# Fitting an antibody to a peptidyl-prolyl cis-trans isomerase

This site on a peptidyl-prolyl cis-trans isomerase poses a mixed chemical problem: aromatic and aliphatic side chains lie beside lysines, carboxylates and exposed backbone. A binder, here an antibody Fv, must cover nonpolar surface without stranding polar groups away from water.

Target sequence: MPIKKGDKVKVEYTGKLENGEVFDTSEGKEPLEFEVGSGKIIKGFDDALIGMEKNQEKDISLKPEEAYGEPKEELVKKLPKDKLPQDQDPKPGMMLFMKTPDGKQFPAKIKGVDDKEVTIDLNHPLAGKTLNFNIKVVDVSS

Starting antibody: VH: QVQLVQSGAEVKKPGASVKVSCKASGYIGAYTIFNWVRQAPGQGLEWMGLILFNYGSTNYAQKLQGRVTMTTDTSTSTAYMELRSLRSDDTAVYYCARATLAFDRIYWGQGTLVTVSS VL: DIQMTQSPSSLSASVGDRVTITCKASQNIDDDMGWYQQKPGKAPKRLIYSASLLSSGVPSRFSGSGSGTEFTLTISNLQPEDFATYYCQQDEGFILTFGQGTKLEIK

Backbone model:
């Protein structure tokens, strides 16, 4: 029976960035299990399952608007080096955990370092990325 | 299925250090996060810190800052937690837990008992 | 830092019962609440994430609700395997911080 909204599914997947880097995979793990249309799986992945059947395999490519959205320029900031945790020497490509005044934590990527300042990116690490998935449906139940 | 295999139980004296390993099976994605959580006998779960596996970036619980070091070895798919200057109240089961940024999935190791006694 | 306070600290119930465990956060955390089950000698197992979403493989007799500062785990039609300790957990920002736990014992 083709998958429809409300069905519970088990899927195997491998997710890659455009450069071929794997950012997540179910290989060696339990299949991903969720209810289709529940709203907590990225929209493009959820939508791609509609009409698929058990044992069907599919390659999909999700643009940012179908996944984690576009990066926001206001979330790229310059900070003095002395405002960062002092337990590591900051370098481009490092990721740090930053706290907001309301106590939430998030990963932030260092984009650049000069003599006095560090440029950090507070966007979601997958924002602005096209996500390529291979998906295989291993179980469907209503 | 998903395997996080931790190193075996250890008995240590006060003042010593312990290094617990957590080996993942299969491929580790670029944004995989390892948390370390401990549980003293009869007590609740206490978060110790985390590390981004491929980046090495850490965030430690304030209580443990200065005594804990978390590291990774990407070639062996292994995360490590080292706790120094051990005290008797560091006796606990130490767990690693693996999470990713996508799909909100989490997996736990079997736990490692560390006993600190004279 | 955000503190999580569970109630009750322990409760007794019978197979077939419906039980409710409450968790209060010291400040608004939207829906960033998880619930964990732990049996003696075993690693914790996540039941609920994002306040109300069942983790993979969790029976539908478990349900979560709430937002903001007050959250509830409900177990309907209690089964023998459900007697365990339950923890609420802040799942905001990738950190696994837990409430003090609620021990659910067989009556």
């Amino acid at each position: 029976m083709p998958i429809k909204k409300g069905d519970k599914v088990k899927v195997e997947y491998t997710g890659k960035l455009e450069n071929g880097e794997v950012f997540d995979t179910s290989e060696g793990k339990e299949p991903l299990e969720f209810e289709v249309g529940s709203g907590k799986i990225i929209k493009g992945f959820d939508d791609a399952l509609i009409g698929m059947e058990k044992n069907q395999e599919k390659d999909i490519s999700l643009k940012p608007e179908e996944a984690y959205g576009e990066p926001k320029e206001e979330l790229v900031k310059k900070l003095p080096k002395d405002k960062l945790p002092q337990d590591q020497d900051p370098k481009p490509g490092m990721m740090l955990f930053m706290k907001t005044p309301d106590g939430k934590q998030f990963p932030a990527k260092i984009k650049g370092v000069d003599d006095k300042e560090v440029t950090i990116d507070l966007n979601h690490p997958l924002a602005g990325k096209t996500l390529n998935f291979n998906i295989k449906v291993v179980d469907v139940s209503s | 299925q998903v395997q996080l295999v931790q190193s075996g139980a250890e008995v240590k004296k006060p003042g010593a250090s312990v290094k617990v390993s957590c080996k993942a099976s299969g491929y580790i994605g670029a944004y995989t996060i390892f948390n370390w959580v401990r549980q003293a006998p009869g007590q609740g779960l206490e978060w110790m810190g985390l590390i981004l596996f491929n980046y090495g970036s850490t965030n430690y619980a304030q209580k443990l800052q200065g005594r804990v070091t978390m590291t990774t070895d990407t070639s062996t798919s292994t995360a490590y937690m080292e706790l120094r200057s051990l005290r008797s109240d560091d006796t606990a089961v130490y767990y690693c837990a693996r999470a990713t940024l996508a799909f909100d999935r989490i997996y736990w190791g079997q736990g490692t008992l560390v006993t600190v006694s004279s | 830092d955000i503190q999580m306070t569970q109630s009750p600290s322990s409760l007794s119930a019978s197979v077939g019962d419906r039980v409710t465990i409450t968790c209060k956060a010291s400040q608004n955390i939207d829906d960033d609440m998880g619930w964990y089950q732990q049996k003696p000698g075993k690693a914790p197992k996540r039941l609920i994430y994002s306040a109300s979403l069942l983790s993979s493989g969790v029976p539908s007799r478990f349900s979560g609700s709430g937002s903001g500062t007050e959250f509830t785990l409900t177990i309907s039609n209690l089964q023998p395997e459900d007697f365990a300790t339950y923890y609420c957990q802040q799942d905001e920002g990738f950190i696994l911080t837990f409430g003090q736990g609620t021990k659910l014992e067989i009556k």

Every structure and binding outcome here is computed rather than measured. Numbering runs sequentially along each chain, not by an antibody convention. Each variant is made from, and compared with, the incumbent, the best design so far.

## 1. Heavy-chain T100→H and F103→Y

Should this variant bind worse than the starting design?

Prediction: Yes, far worse. In the incumbent's CDR-H3, T100 hydrogen-bonds to target D24, while F103 nestles among target Y13, L32, I41, F45 and F133. The variant cannot be placed reliably. A buried hydroxyl or a crowded histidine could be responsible, but their effects are not separated.

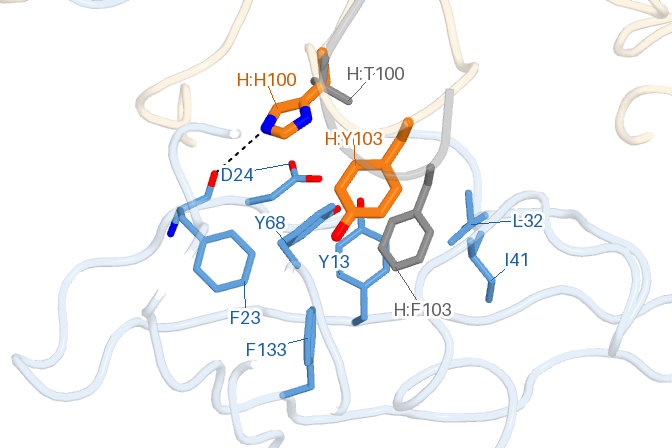
Heavy-chain T100→H and F103→Y near target Y13, D24, L32 and F133, with old side chains gray, new ones orange and target residues blue. The close-ups each come from a single predicted structure, whose polar contacts are dashed; some don't hold up in repeat predictions, and the text doesn't count them.

## 2. Light-chain F94→L

True or false: this substitution weakens binding?

Prediction: False; binding barely shifts. In CDR-L3, phenylalanine rests against target F97 and P107, whereas leucine only grazes target Q105 and P107. The ring's packing apparently contributes little. The incumbent stays.

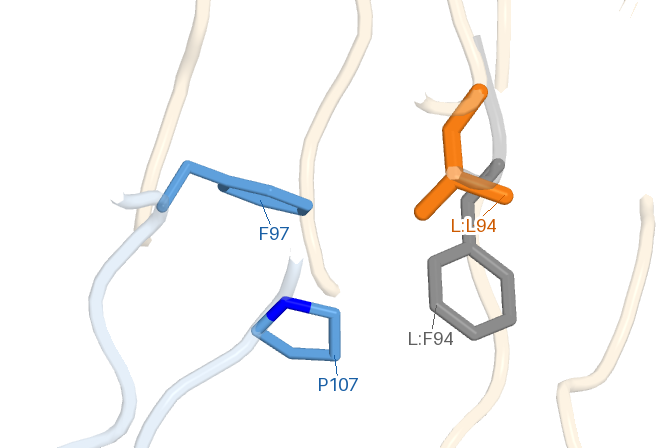
Light-chain F94→L beside target F97 and P107.

## 3. Heavy-chain I33→L and light-chain F94→Y

Is this variant predicted to improve on the incumbent?

Prediction: No, the two are roughly equal. In CDR-H1, leucine firms up a glancing contact with target F97, while the light-chain tyrosine keeps target P107 but loses F97. These shifts may cancel. New hydrogen bonds elsewhere, to target G28 and H124, bring no evident benefit, and neither substitution is kept.

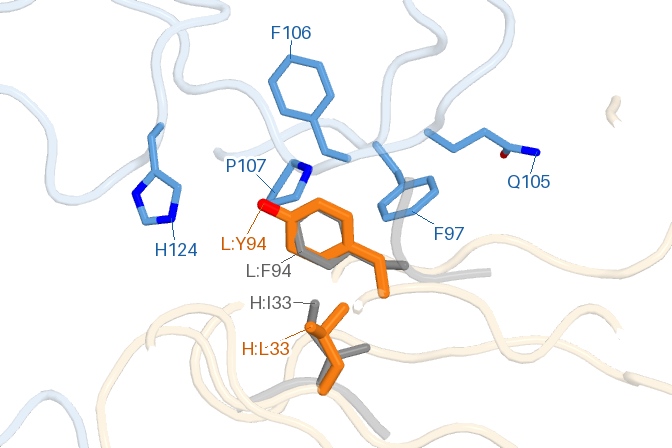
Heavy-chain I33→L and light-chain F94→Y near target F97, P107 and H124.

## 4. Light-chain S56→A and F94→M

What happens to binding in this variant?

Prediction: It likely stays put. Alanine removes a CDR-L2 hydrogen bond to target E33, and methionine retains target P107 but not F97. The salt bridge from light-chain E92 to target K104 also disappears, along with some CDR-H1 packing. These contacts seem dispensable, but the incumbent stays.

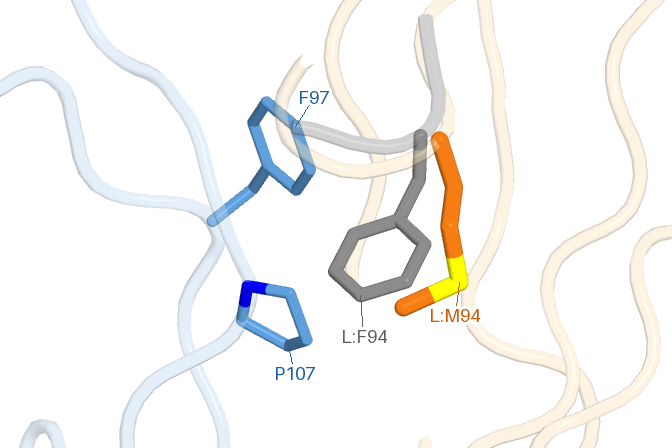
Light-chain F94→M beside target F97 and P107.

## 5. Heavy-chain S57→A and A102→I

Is this pair an improvement over the incumbent?

Prediction: Yes, an improvement. In CDR-H3, isoleucine keeps alanine's contacts with target F23 and D24 and also reaches Y68 and F133. In CDR-H2, position 57 trades a hydrogen bond to the backbone of target M95 for packing against M95 and F97.

Better nonpolar coverage plausibly outweighs the loss of a salt bridge between light-chain D31 and target K40, though neither substitution can be credited alone. Both carry forward.

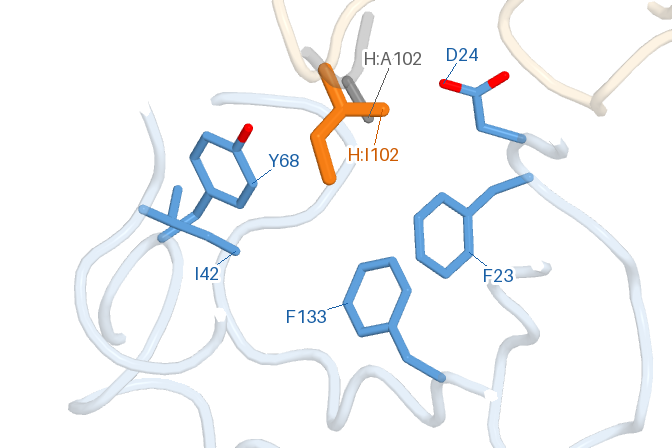
Heavy-chain A102→I among target F23, D24, Y68 and F133.

## 6. Heavy-chain Y55→M and R105→L

A colleague expects this variant to bind more poorly. Does the prediction agree?

Prediction: Yes, far more poorly. The incumbent's Y55, in CDR-H2, lies against target M95. Its R105, in CDR-H3, touches target L32 and hydrogen-bonds to Y13 and the E30 backbone. Leucine's side chain cannot make those bonds, a possible cause, but no dependable structure emerges to test the idea. The pair is dropped.

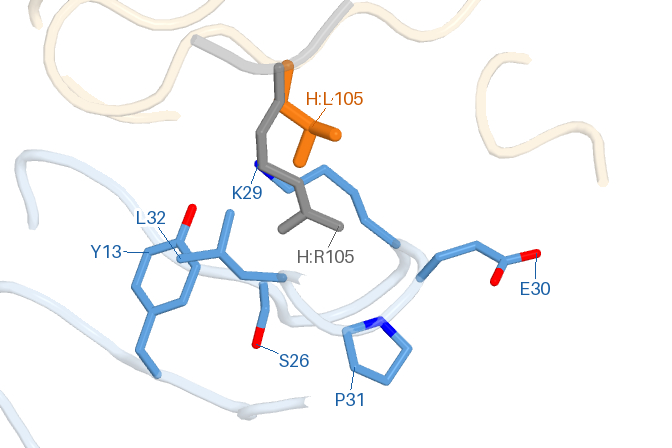
Heavy-chain R105→L near target Y13, E30 and L32.

## 7. Heavy-chain R105→W and light-chain G93→Y

Should this variant bind worse than the incumbent?

Prediction: Yes, much worse. Tryptophan cannot reproduce arginine's array of hydrogen-bond donors. In CDR-L3, G93 makes a backbone hydrogen bond with target Q105, which a bulky replacement might disturb. The variant's placement is uncertain, so either explanation remains open. The incumbent stays.

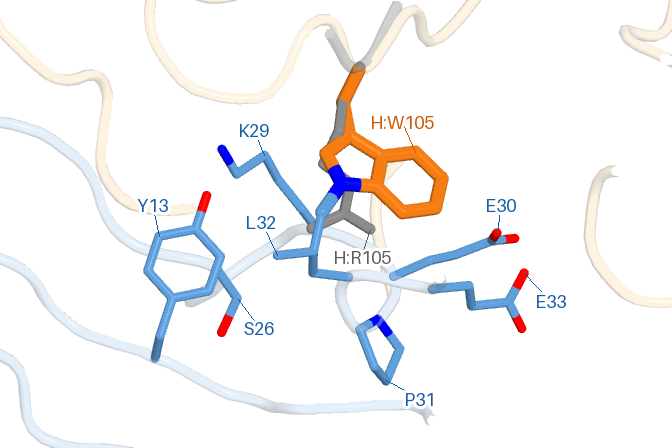
Heavy-chain R105→W near target Y13, E30, P31 and L32.

## 8. Light-chain L53→Y and D91→R

True or false: this pair makes a weaker binder?

Prediction: False, it makes a stronger one. In CDR-L2, tyrosine keeps leucine's contact with target K40 and adds S38, and the salt bridge from light-chain D31 to target K40 returns. Position 91, in CDR-L3, has no consistent target contact before or after, although its charge reversal could act indirectly. The credit cannot be divided, and both substitutions join the incumbent.

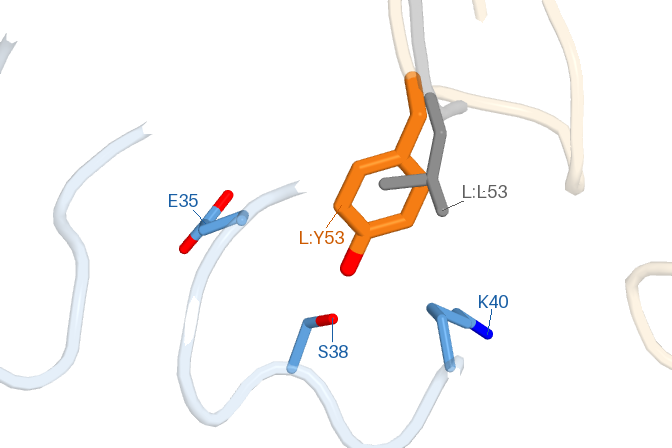
Light-chain L53→Y near target E35, S38 and K40, with the old binder overlaid on the new pose.

## 9. Heavy-chain Y107→W

Is this substitution predicted to improve on the incumbent?

Prediction: Yes, an improvement. Tyrosine at this end of CDR-H3 leans on target K29. Tryptophan preserves that contact and adds both packing and a hydrogen bond with target E30. A larger ring bearing an NH donor appears to suit this charged loop, and it is kept.

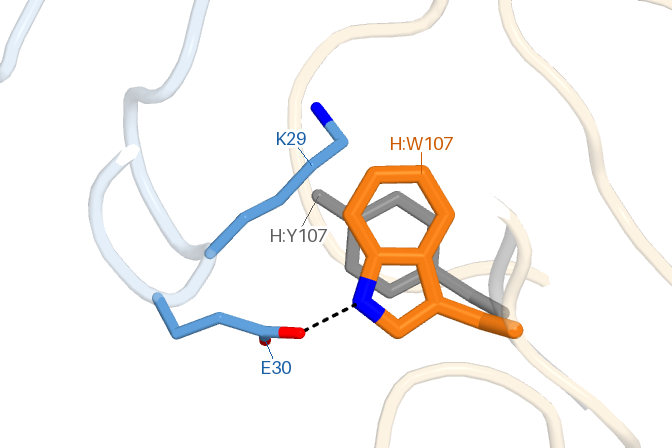
Heavy-chain Y107→W beside target K29 and E30.

## 10. Heavy-chain R105→Y and light-chain I95→N

What happens to binding with these substitutions?

Prediction: It likely falls sharply. Tyrosine still touches target L32 but loses arginine's hydrogen bonds to the backbone of target E30 and P31. In CDR-L3, asparagine only brushes target Q105, against which isoleucine packs. Heavy-chain F103 also loses target F133, and heavy-chain W107 its bond to target E30. Gains near target V22 and K29 apparently cannot compensate, so the incumbent stays.

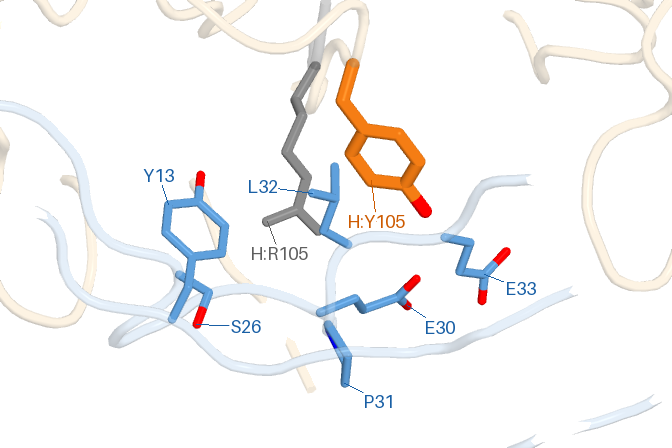
Heavy-chain R105→Y near target E30, P31 and L32.

## 11. Heavy-chain Y31→E

Is this variant an improvement over the incumbent?

Prediction: No, a large step backward. The CDR-H1 tyrosine covers target P125 and L126, which glutamate scarcely reaches, and heavy-chain L101 loses its contact with target H124. Replacing a broad ring with a charge beside nonpolar residues probably costs both packing and hydration. Tyrosine stays.

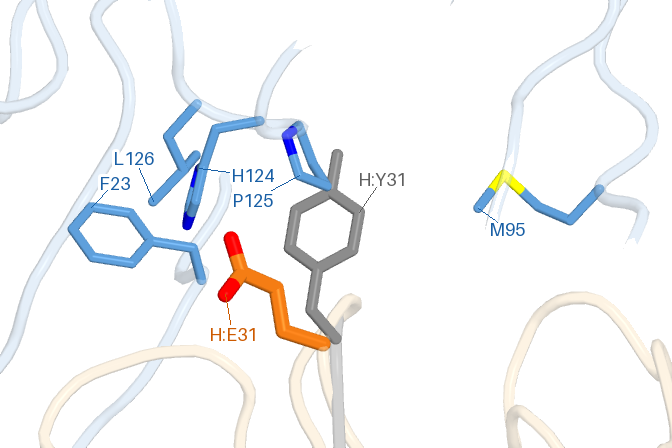
Heavy-chain Y31→E near target H124, P125 and L126.

## 12. Heavy-chain A57→E and R105→K

A colleague suspects that this pair weakens binding. Is that the expected result?

Prediction: Yes, by a wide margin. The incumbent's A57 sits against target M95, L96 and F97, an unpromising place for a carboxylate. Lysine keeps the charge at heavy-chain position 105 but lacks the branched guanidinium that suits bonding to the backbone of both target E30 and P31. With no trustworthy model of the variant, either substitution could be the cause. Neither is kept.

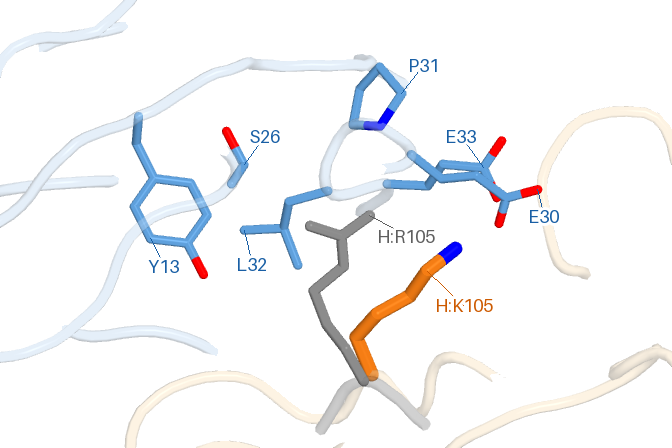
Heavy-chain R105→K near target E30, P31 and L32.

## 13. Heavy-chain A30→L

Should this variant bind worse than the incumbent?

Prediction: No, it should bind better. In the incumbent's CDR-H1, alanine makes a backbone hydrogen bond with target F23. Leucine keeps it, adds another with target V22 and lays its side chain against F23. That packing may help steady the backbone pairing. This variant becomes the incumbent.

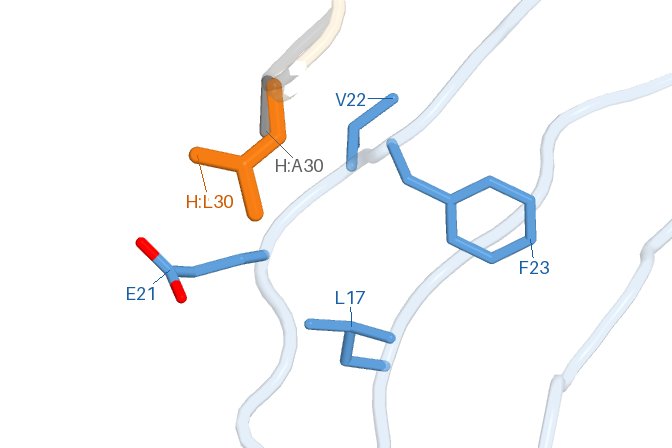
Heavy-chain A30→L near target L17, E21, V22 and F23.

## 14. Heavy-chain L52→A and F103→I

True or false: these substitutions weaken binding?

Prediction: True, it becomes far weaker. In CDR-H2, alanine keeps target F97 but loses M95. Of the hydrophobic cluster around heavy-chain F103, isoleucine retains only target L32. Contacts elsewhere shift both ways, with a salt bridge to target K99 gained and hydrogen bonds to K29 and E30 lost. Poorer nonpolar filling is a likely cause, and the pair is dropped.

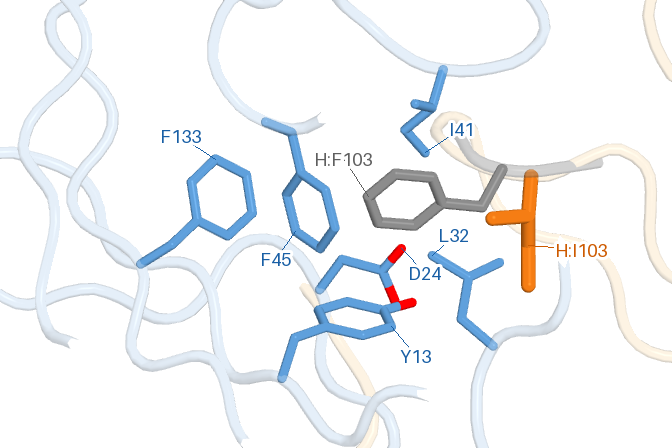
Heavy-chain F103→I among target Y13, L32, I41, F45 and F133.

## 15. Heavy-chain G29→N

Is this substitution predicted to improve on the incumbent?

Prediction: No, a step backward. The CDR-H1 glycine only skims target V22, F23 and D24. Asparagine packs against target F23 and D24 and hydrogen-bonds to D24 and the T25 backbone, so the contacts do not explain the decline. The loop may need glycine's backbone freedom. The incumbent stays.

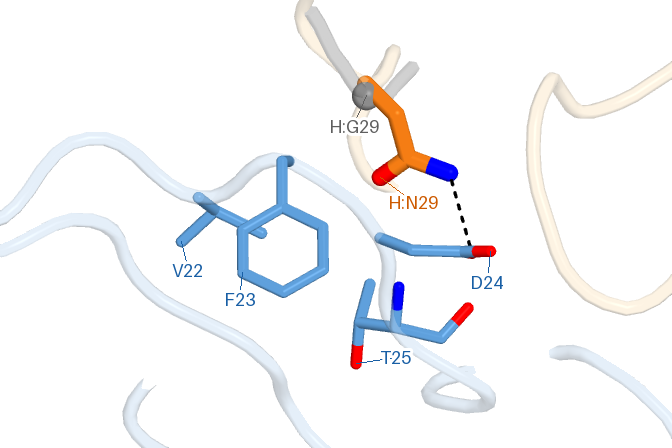
Heavy-chain G29→N beside target V22, F23, D24 and T25.

## What the predictions favor

The best design is variant 13, carrying heavy-chain A30→L, S57→A, A102→I and Y107→W with light-chain L53→Y and D91→R. It is predicted to bind far better than the start, with a confidently modelled interface.

Final antibody: VH: QVQLVQSGAEVKKPGASVKVSCKASGYIGLYTIFNWVRQAPGQGLEWMGLILFNYGATNYAQKLQGRVTMTTDTSTSTAYMELRSLRSDDTAVYYCARATLIFDRIWWGQGTLVTVSS VL: DIQMTQSPSSLSASVGDRVTITCKASQNIDDDMGWYQQKPGKAPKRLIYSASYLSSGVPSRFSGSGSGTEFTLTISNLQPEDFATYYCQQREGFILTFGQGTKLEIK

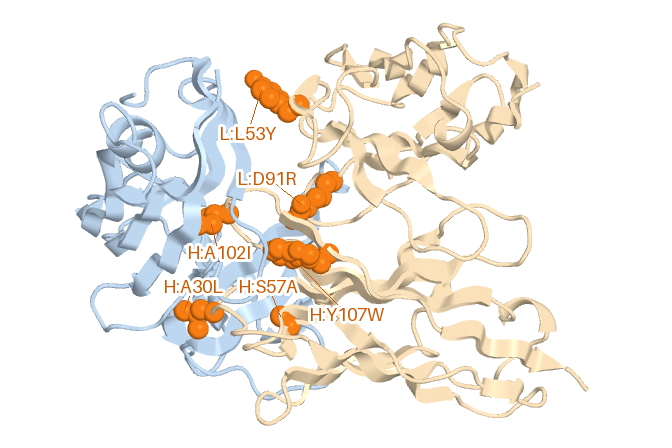
The final complex, with the target pale blue, the binder pale orange and side chains that differ from the start as orange spheres.

The predictions favor a well-filled nonpolar center: heavy-chain F103 in the cluster around target L32 and F45, and heavy-chain I102 reaching target Y68 and F133. Around it, they favor heavy-chain L30 on target F23, the ring of heavy-chain Y31 over target P125 and L126, and nonpolar heavy-chain L52 and A57 against target M95 and F97.

At the polar edge, they favor heavy-chain R105 bonding to target backbone, heavy-chain W107 beside target K29 and E30, and light-chain Y53 against target K40. Every variant replacing R105 fares far worse, although each carries a second substitution. Among these preferences, only those at heavy-chain positions 30, 31 and 107 are tested alone. Light-chain position 94 tolerates leucine, tyrosine and methionine.

The predictions argue against placing carboxylates on the nonpolar patches, shrinking the side chains that fill the center, or giving up heavy-chain G29 merely to gain contacts.